Target, an anti-sigma factor antagonist from Enterobacterales: MNFETQSVGNVLVVSPLSRRLDASLSMQFKEEIQAMIVQGSNRILLDFSQVDFIDSSCLGALVSLLKTLQGKGQLAICSLNSNIQGMFKLTRMDKIFTIGVDQQTTLQQMSQQ

Starting binder, a 67-residue minibinder: QPPSAAARRRRRRNRRRYRRALRLLRYLVAELIAEADGGDDAEILDRIEDLLELIQELEERLAEEEQ

The two are predicted to dock like this:
């Protein structure tokens, strides 16, 4: 699957370019981010501006990434559309992830840690 | 060949059962997150991940029944 990546300070901004992150892509999504973590990136911002749809396999991948970075780094998410925001609220995932409205706001939030 | 009427009724019944189970499982995820106190409880995150895997399996079965 295709990503855009950009380093902003000590944060790696990763933007999935697929419109859907479902069971067909969620394993690859997780594995590629985990490889970035192994290579030394431990402050990661996931920009979902191009993502229209996710399912529970994507949520599971996000929880797995949160666990990988627990105590070692930071994971944040930004630019969720209203349908995806609703899924996060339905499951209460918004309570365990750092979520911002866009890259700029979220990067600012992450720098205050 | 199109599926029989009996097969269509069985699939509709299964879809209703899977949707009900999914609603319950999603509620259980929400309850575990409320208990997790901000996502720094690794044991609760493990349980959430287990539930999300089961939810994903049911989502796949539901999609098969909707064909």
């Amino acid at each position: 699957m295709n990503f855009e990546t950009q380093s902003v300070g000590n944060v790696l901004v990763v933007s999935p370019l697929s419109r859907r992150l479902d069971a067909s892509l969620s394993m690859q999504f997780k594995e590629e981010i985990q490889a970035m973590i192994v290579q030394g990136s431990n402050r990661i911002l996931l920009d979902f501006s191009q993502v229209d749809f996710i399912d529970s396999s994507c949520l599971g991948a996000l929880v797995s990434l949160l666990k990988t970075l627990q105590g070692k780094g930071q994971l944040a998410i930004c630019s969720l559309n209203s349908n995806i925001q609703g899924m996060f609220k339905l499951t209460r995932m918004d309570k365990i992830f750092t979520i911002g409205v866009d890259q700029q706001t979220t990067l600012q939030q992450m720098s205050q840690q | 060949q199109p599926p029989s009427a009996a097969a269509r009724r069985r699939r509709r019944r299964n879809r209703r059962r899977y949707r009900r189970a999914l609603r319950l499982l999603r509620y259980l995820v929400a309850e575990l997150i409320a208990e997790a106190d901000g996502g720094d409880d690794a044991e609760i995150l493990d349980r959430i991940e287990d539930l999300l895997e089961l939810i994903q399996e049911l989502e796949e079965r539901l999609a098969e029944e909707e064909q």

The binder lies against a surface formed mainly by two target helices and the loops beside them. One helix offers Ser56, Ser57, Leu59, Gly60, Val63, Ser64, Leu66 and Lys67; the other runs from Leu90 through Met93 to Ile96, with Arg92 and Lys95 adding positive charge. The middle is greasy, and the rim is polar or charged. The binder meets it with two helices of its own, called helix 1 and helix 2 below.

All structures and all changes in binding here are computed by a model, not measured at the bench. Each round tests its substitution on the incumbent, the best design so far.

## Round 1: Glu49→Lys

Q: Glu49 sits on the binder's helix 2. What happens when its negative charge becomes positive?

A: The substitution is predicted to diminish binding greatly, so the incumbent keeps Glu49. In the incumbent, Glu49 forms a salt bridge with the target's Lys67 and rests against Ser64. With Lys49, the model finds no placement it trusts. A likely reason is charge: lysine would face Lys67 with repulsion where there was attraction.

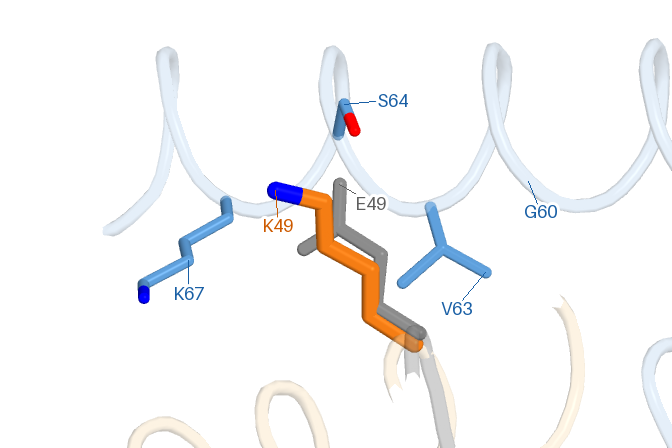
Close-up of Glu49→Lys, with the old side chain in gray, the new one in orange and the target's Gly60, Val63, Ser64 and Lys67 in blue. These views use one predicted model apiece and draw its polar contacts as dashes; a bond that most other predictions lack is treated as absent in the text.

## Round 2: Asp41→Arg

Q: Asp41 lies near the start of helix 2. Does a long, positively charged side chain serve better there than a short, negative one?

A: Predicted binding is improved, and Arg41 joins the incumbent. Asp41 has only a marginal contact with the target's Gln70, whereas Arg41 lies firmly against it. The gain has a price, since the hydrogen bond from the backbone of the binder's Gly39 to Gln70 disappears. Arginine's greater length probably helps it cover this polar edge.

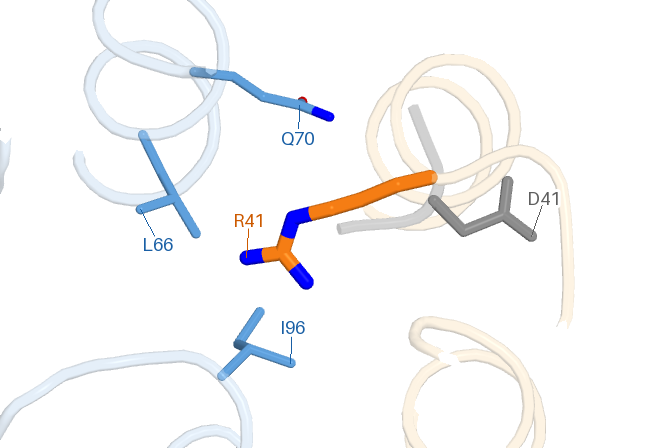
Close-up of Asp41→Arg, with the target's Leu66, Gln70 and Ile96.

## Round 3: Leu54→Ala

Q: Leu54, on helix 2, is cut back to a single methyl group. Does the design notice?

A: It does: the substitution is predicted to diminish binding severely, and Leu54 stays. Yet neither leucine nor alanine has a lasting contact with the target, so the interface cannot explain the loss. One possibility is that this large greasy side chain helps hold the binder's own helices together.

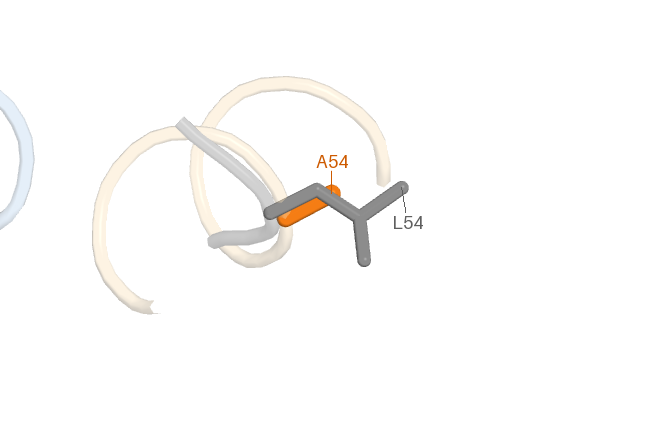
Close-up of Leu54→Ala, where no target residue is close enough to be drawn.

## Round 4: Gln56→Gly

Q: Gln56 sits further along helix 2. What is lost if its side chain is removed altogether?

A: Predicted binding is essentially unchanged, and the incumbent keeps Gln56. The glutamine lies against the target's Ser57, and its backbone hydrogen-bonds to Ser56. Gly56 leaves only faint contact with both serines. These contacts probably add little in this version of the design, though the contacts alone don't say what makes up for them.

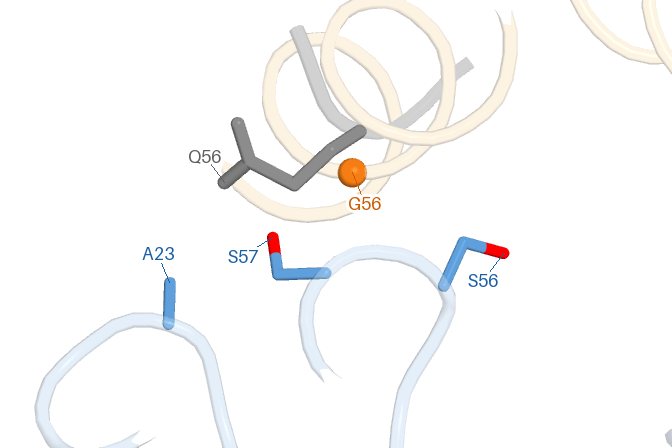
Close-up of Gln56→Gly, with the target's Ala23, Ser56 and Ser57.

## Round 5: Ala30→Val

Q: Ala30 is a small residue on helix 1. Is there room for two more methyl groups?

A: Predicted binding is sharply reduced, and Ala30 remains. The alanine nestles against the target's Thr91 and Arg92; with Val30, the model no longer offers a reliable placement. The likely reason is size, with the helix held too close to the target here for a bulkier side chain.

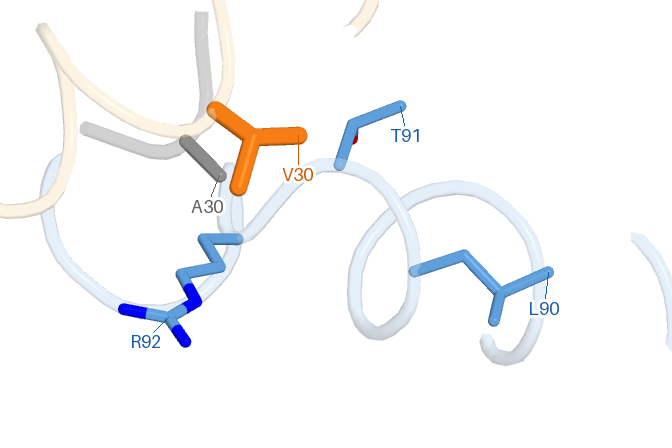
Close-up of Ala30→Val, with the target's Leu90, Thr91 and Arg92.

## Round 6: Leu45→Ala

Q: Leu45 lies on helix 2, one turn before Glu49. Can a smaller hydrophobic residue stand in for it?

A: No, on this prediction: binding is expected to fall a long way, and the incumbent is kept. Leu45 covers the target's Val63 and Leu66 and the side of Lys67. With Ala45, the predicted placement is no longer dependable. Alanine is probably too small to fill the greasy space that leucine occupies.

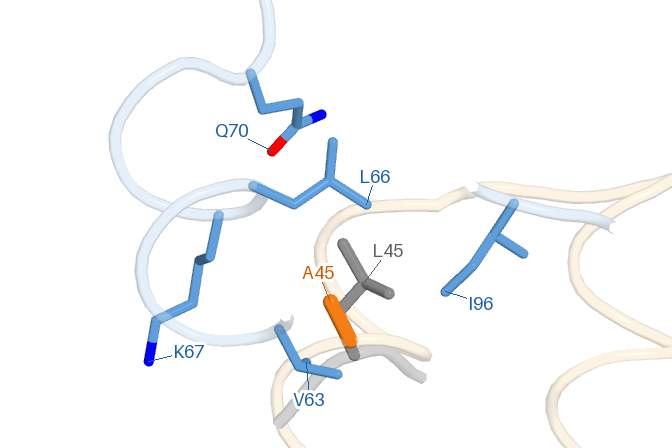
Close-up of Leu45→Ala, with the target's Val63, Leu66, Lys67, Gln70 and Ile96.

## Round 7: Ile55→Thr

Q: Ile55, on helix 2, gives way to threonine, which is similarly branched but more polar. Is that a fair trade?

A: The substitution is predicted to diminish binding, and Ile55 stays. Both side chains rest against the target's Ser56, so the list of contacts doesn't account for the drop. Threonine is smaller and less greasy, which may weaken the packing around it.

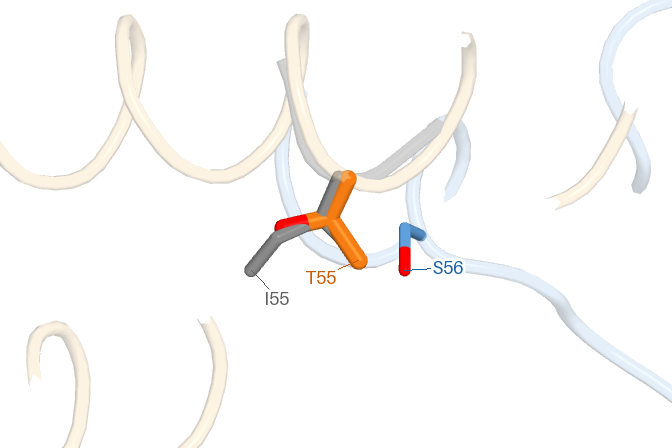
Close-up of Ile55→Thr, with the target's Ser56.

## Round 8: Ile48→Phe

Q: Ile48 sits on helix 2 near the greasy middle of the site. Would an aromatic ring do more there?

A: Predicted binding is greatly reduced, and the incumbent keeps Ile48. The isoleucine only grazes the target's Val63 and Met93, which might suggest spare room. With Phe48, however, the model loses confidence in how the binder sits. The ring is probably too bulky for this spot.

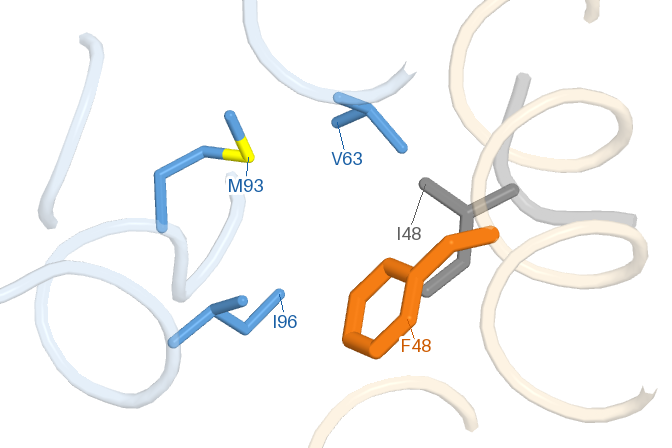
Close-up of Ile48→Phe, with the target's Val63, Met93 and Ile96.

## Round 9: Leu52→Phe

Q: Leu52 is one helical turn past Ile48. What does the same aromatic residue do here?

A: This substitution is predicted to boost binding, and Phe52 enters the incumbent. Leu52 touches the target's Leu59, Gly60 and Met93; Phe52 keeps all three and adds Val63 and Thr91. Nearby, the binder's Arg26 and Val29 now meet Thr91, and Ile48 meets Val63. The larger, flat ring probably covers more of the greasy surface.

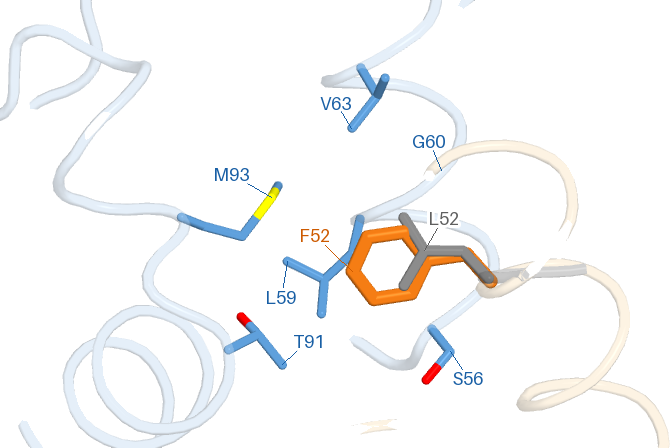
Close-up of Leu52→Phe, with the target's Ser56, Leu59, Gly60, Val63, Thr91 and Met93.

## Round 10: Ile33→Leu

Q: Ile33, on helix 1, is replaced by its isomer leucine. Does so small a change in shape matter?

A: Predicted binding is reduced by a large margin, so Ile33 stays. Isoleucine lies against the target's Arg92, Met93, Lys95 and Ile96. Leu33 keeps all but Lys95, and Ile48 loses its contact with Val63. Size and greasiness are nearly equal, so the different branching is the likeliest cause, but these modest losses hardly explain so large a drop.

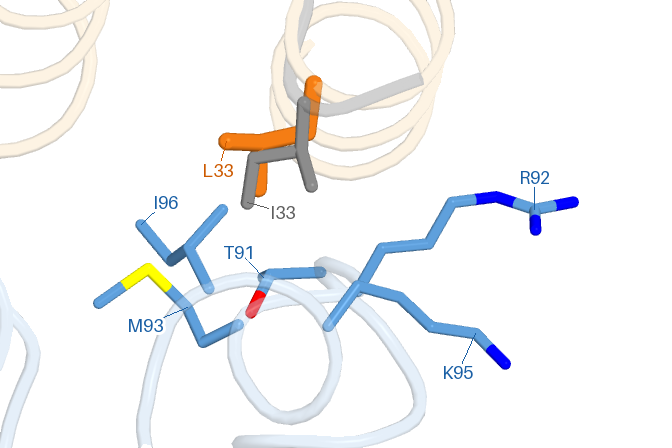
Close-up of Ile33→Leu, with the target's Thr91, Arg92, Met93, Lys95 and Ile96.

## Round 11: Leu45→Met and Glu49→Ser

Q: Two helix 2 positions change together: Leu45 to a more flexible hydrophobic residue, Glu49 to a small, uncharged one. How does the pair fare?

A: The pair is predicted to diminish binding strongly, and neither substitution is kept. Met45 still covers the target's Val63, Leu66 and Lys67. Ser49 gives up glutamate's salt bridge with Lys67 and its hydrogen bond to Ser64, keeping only light contacts. Contacts from Arg26, Val29 and Ala30 to Thr91 vanish too. The lost charge pairing may contribute, but the pair cannot show which substitution does the harm.

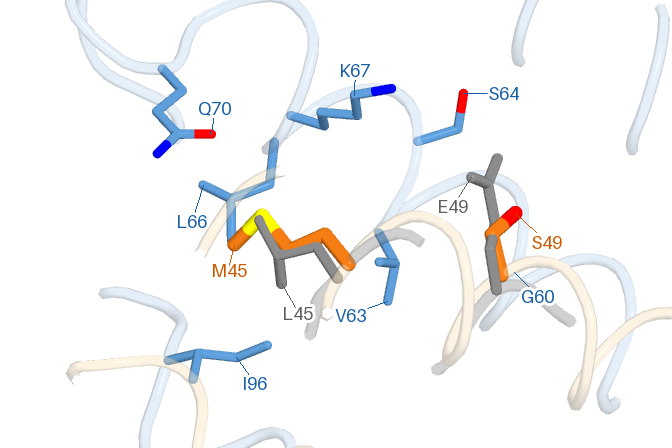
Close-up of Leu45→Met and Glu49→Ser, with the target's Gly60, Val63, Ser64, Leu66, Lys67, Gln70 and Ile96.

## Round 12: Ala30→Ser and Phe52→Tyr

Q: Each of these substitutions adds a hydroxyl group, at position 30 on helix 1 and position 52 on helix 2. Does the extra polarity help?

A: Predicted binding is much reduced, and the incumbent is unchanged. Ser30 gains a hydrogen bond to the target's Arg92 but loses Thr91. Tyr52 gains Ser56 but loses Val63 and Thr91. Arg41 even picks up hydrogen bonds to Gln70 and to the backbone of Ile96. The new polar groups may suit their greasy surroundings poorly, though the two effects cannot be separated.

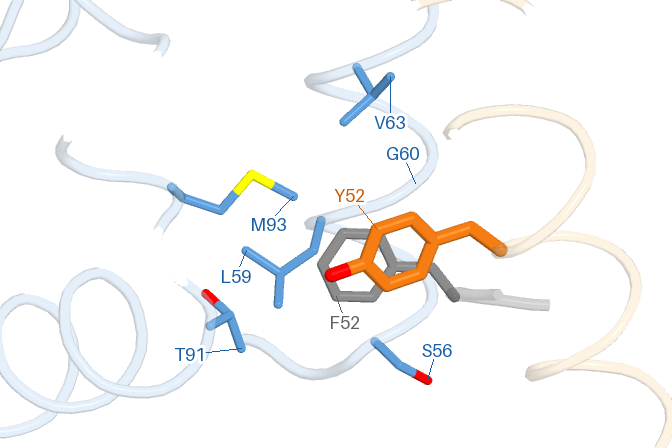
Close-up of Phe52→Tyr, with the target's Ser56, Leu59, Gly60, Val63, Thr91 and Met93.

## Round 13: Glu53→Asn and Glu59→Asp

Q: Both positions are on helix 2. One substitution removes a negative charge, and the other keeps the charge on a shorter side chain. What is the combined effect?

A: Predicted binding is improved, and both substitutions are carried forward. Position 53 has no lasting target contact before or after. Glu59 hydrogen-bonds to the target's Ser56 but crowds the negative Asp55; Asp59 merely brushes Ser56. Easing that repulsion may help, but the pair doesn't show which change matters. On helix 1, Arg26 now hydrogen-bonds to the backbone of Leu90, while several contacts with Thr91 are lost.

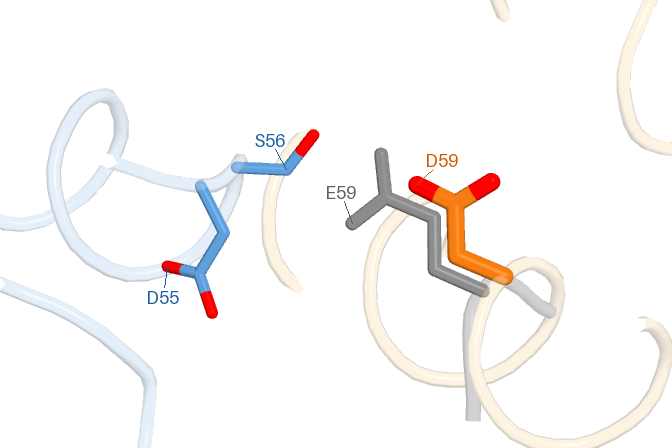
Close-up of Glu59→Asp, with the target's Asp55 and Ser56.

## Round 14: Phe52→Leu

Q: This substitution restores the original leucine at position 52, now in a changed incumbent. Does the ring still matter?

A: Predicted binding is about unchanged, and the incumbent keeps Phe52. Leu52 holds the target's Leu59, Gly60 and Thr91 but gives up Ser56, Val63 and Met93. Elsewhere, the binder's Leu22 reaches Thr91 and Arg26 reaches Leu90. Those new contacts may offset the smaller side chain, so the value of phenylalanine seems to depend on the rest of the design.

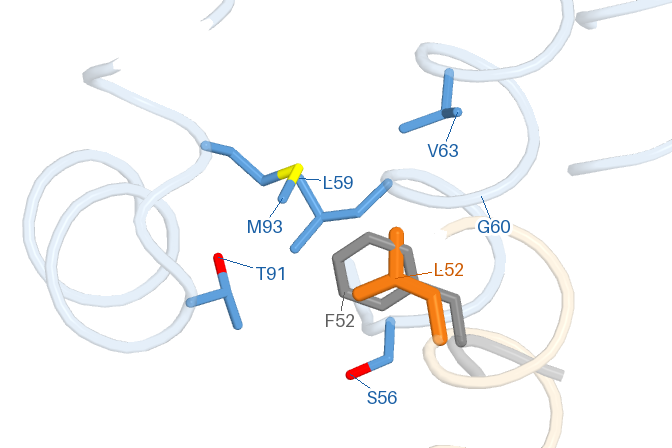
Close-up of Phe52→Leu, with the target's Ser56, Leu59, Gly60, Val63, Thr91 and Met93.

## Round 15: Val29→Ile

Q: Val29, on helix 1, grows by one carbon. Is there space for it?

A: Predicted binding is reduced, and Val29 stays. Both side chains lie against the target's Arg92, and Ile33 even gains Ile96, so the contacts don't explain the result. The extra bulk may simply fit less well.

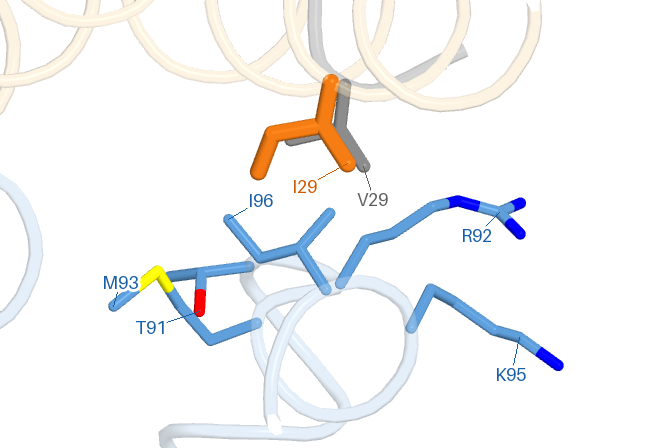
Close-up of Val29→Ile, with the target's Thr91, Arg92, Met93, Lys95 and Ile96.

## Round 16: Glu66→Asn

Q: Glu66 is in the loose tail at the binder's end. Does losing its charge matter?

A: Predicted binding is effectively unchanged, and the incumbent keeps Glu66. Neither residue has a lasting contact with the target, which probably explains the indifference.

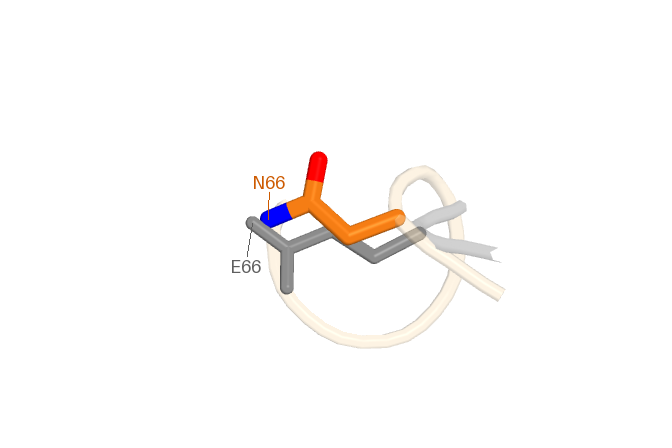
Close-up of Glu66→Asn, where no target residue is close enough to be drawn.

## Round 17: Arg26→Tyr and Ile55→Asn

Q: Helix 1 trades a charged residue for an aromatic one, while helix 2 trades a greasy residue for a polar one. Where does that leave the binder?

A: The pair is predicted to diminish binding, and neither substitution is kept. Arg26 hydrogen-bonds to the backbone of the target's Leu90 and lies along Arg92 despite their matching charges. Tyr26 instead meets Ser56, Leu59, Leu90 and Thr91, and Asn55 hydrogen-bonds to Ser56. The whole binder shifts, though, and Leu25 and Leu32 lose their target contacts. New contacts may not repay that disturbance, and the blame cannot be divided.

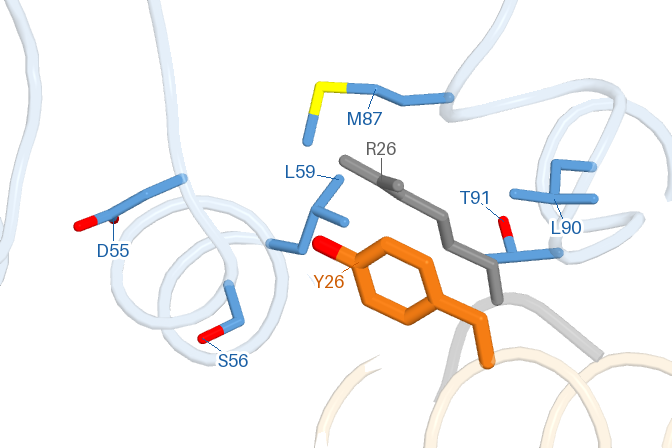
Close-up of Arg26→Tyr, with the old binder laid onto the new pose and the target's Asp55, Ser56, Leu59, Met87, Leu90 and Thr91.

## The resulting design

The overall best is the incumbent from round 13, carrying Arg41, Phe52, Asn53 and Asp59. Its predicted binding is far better than that of the starting binder.

Final binder: QPPSAAARRRRRRNRRRYRRALRLLRYLVAELIAEADGGDRAEILDRIEDLFNLIQELDERLAEEEQ

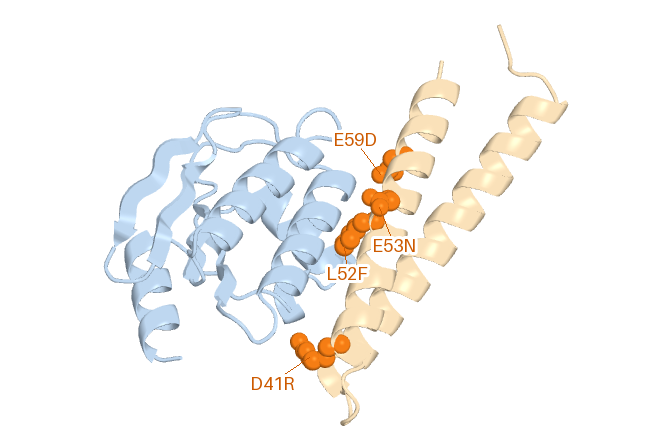
The whole final complex, with the target in pale blue, the binder in pale orange and the side chains that differ from the start as orange spheres.

## What this target wants from a binder

The predictions favor a greasy center on helix 2. Position 45 wants a hydrophobic side chain larger than alanine, with leucine the safe choice, since methionine was tried only alongside another change. Position 52 accepts leucine or phenylalanine; the ring's advantage depends on context, and tyrosine did poorly, but only in a pair. Position 48 favors isoleucine over phenylalanine, and position 55 favors isoleucine over threonine.

Around that center, charge matters. Position 49 favors glutamate, which can pair with the target's Lys67; lysine there is best avoided. Arginine at 41 suits the edge near Gln70. A shorter acid at 59 may ease repulsion from Asp55, though that rests on a paired change.

Helix 1 needs a close fit: alanine at 30, valine at 29 and isoleucine at 33, with extra bulk or altered branching best avoided. Leu54 deserves protection even without touching the target. Positions 56 and 66 look more tolerant, each on the strength of a single substitution.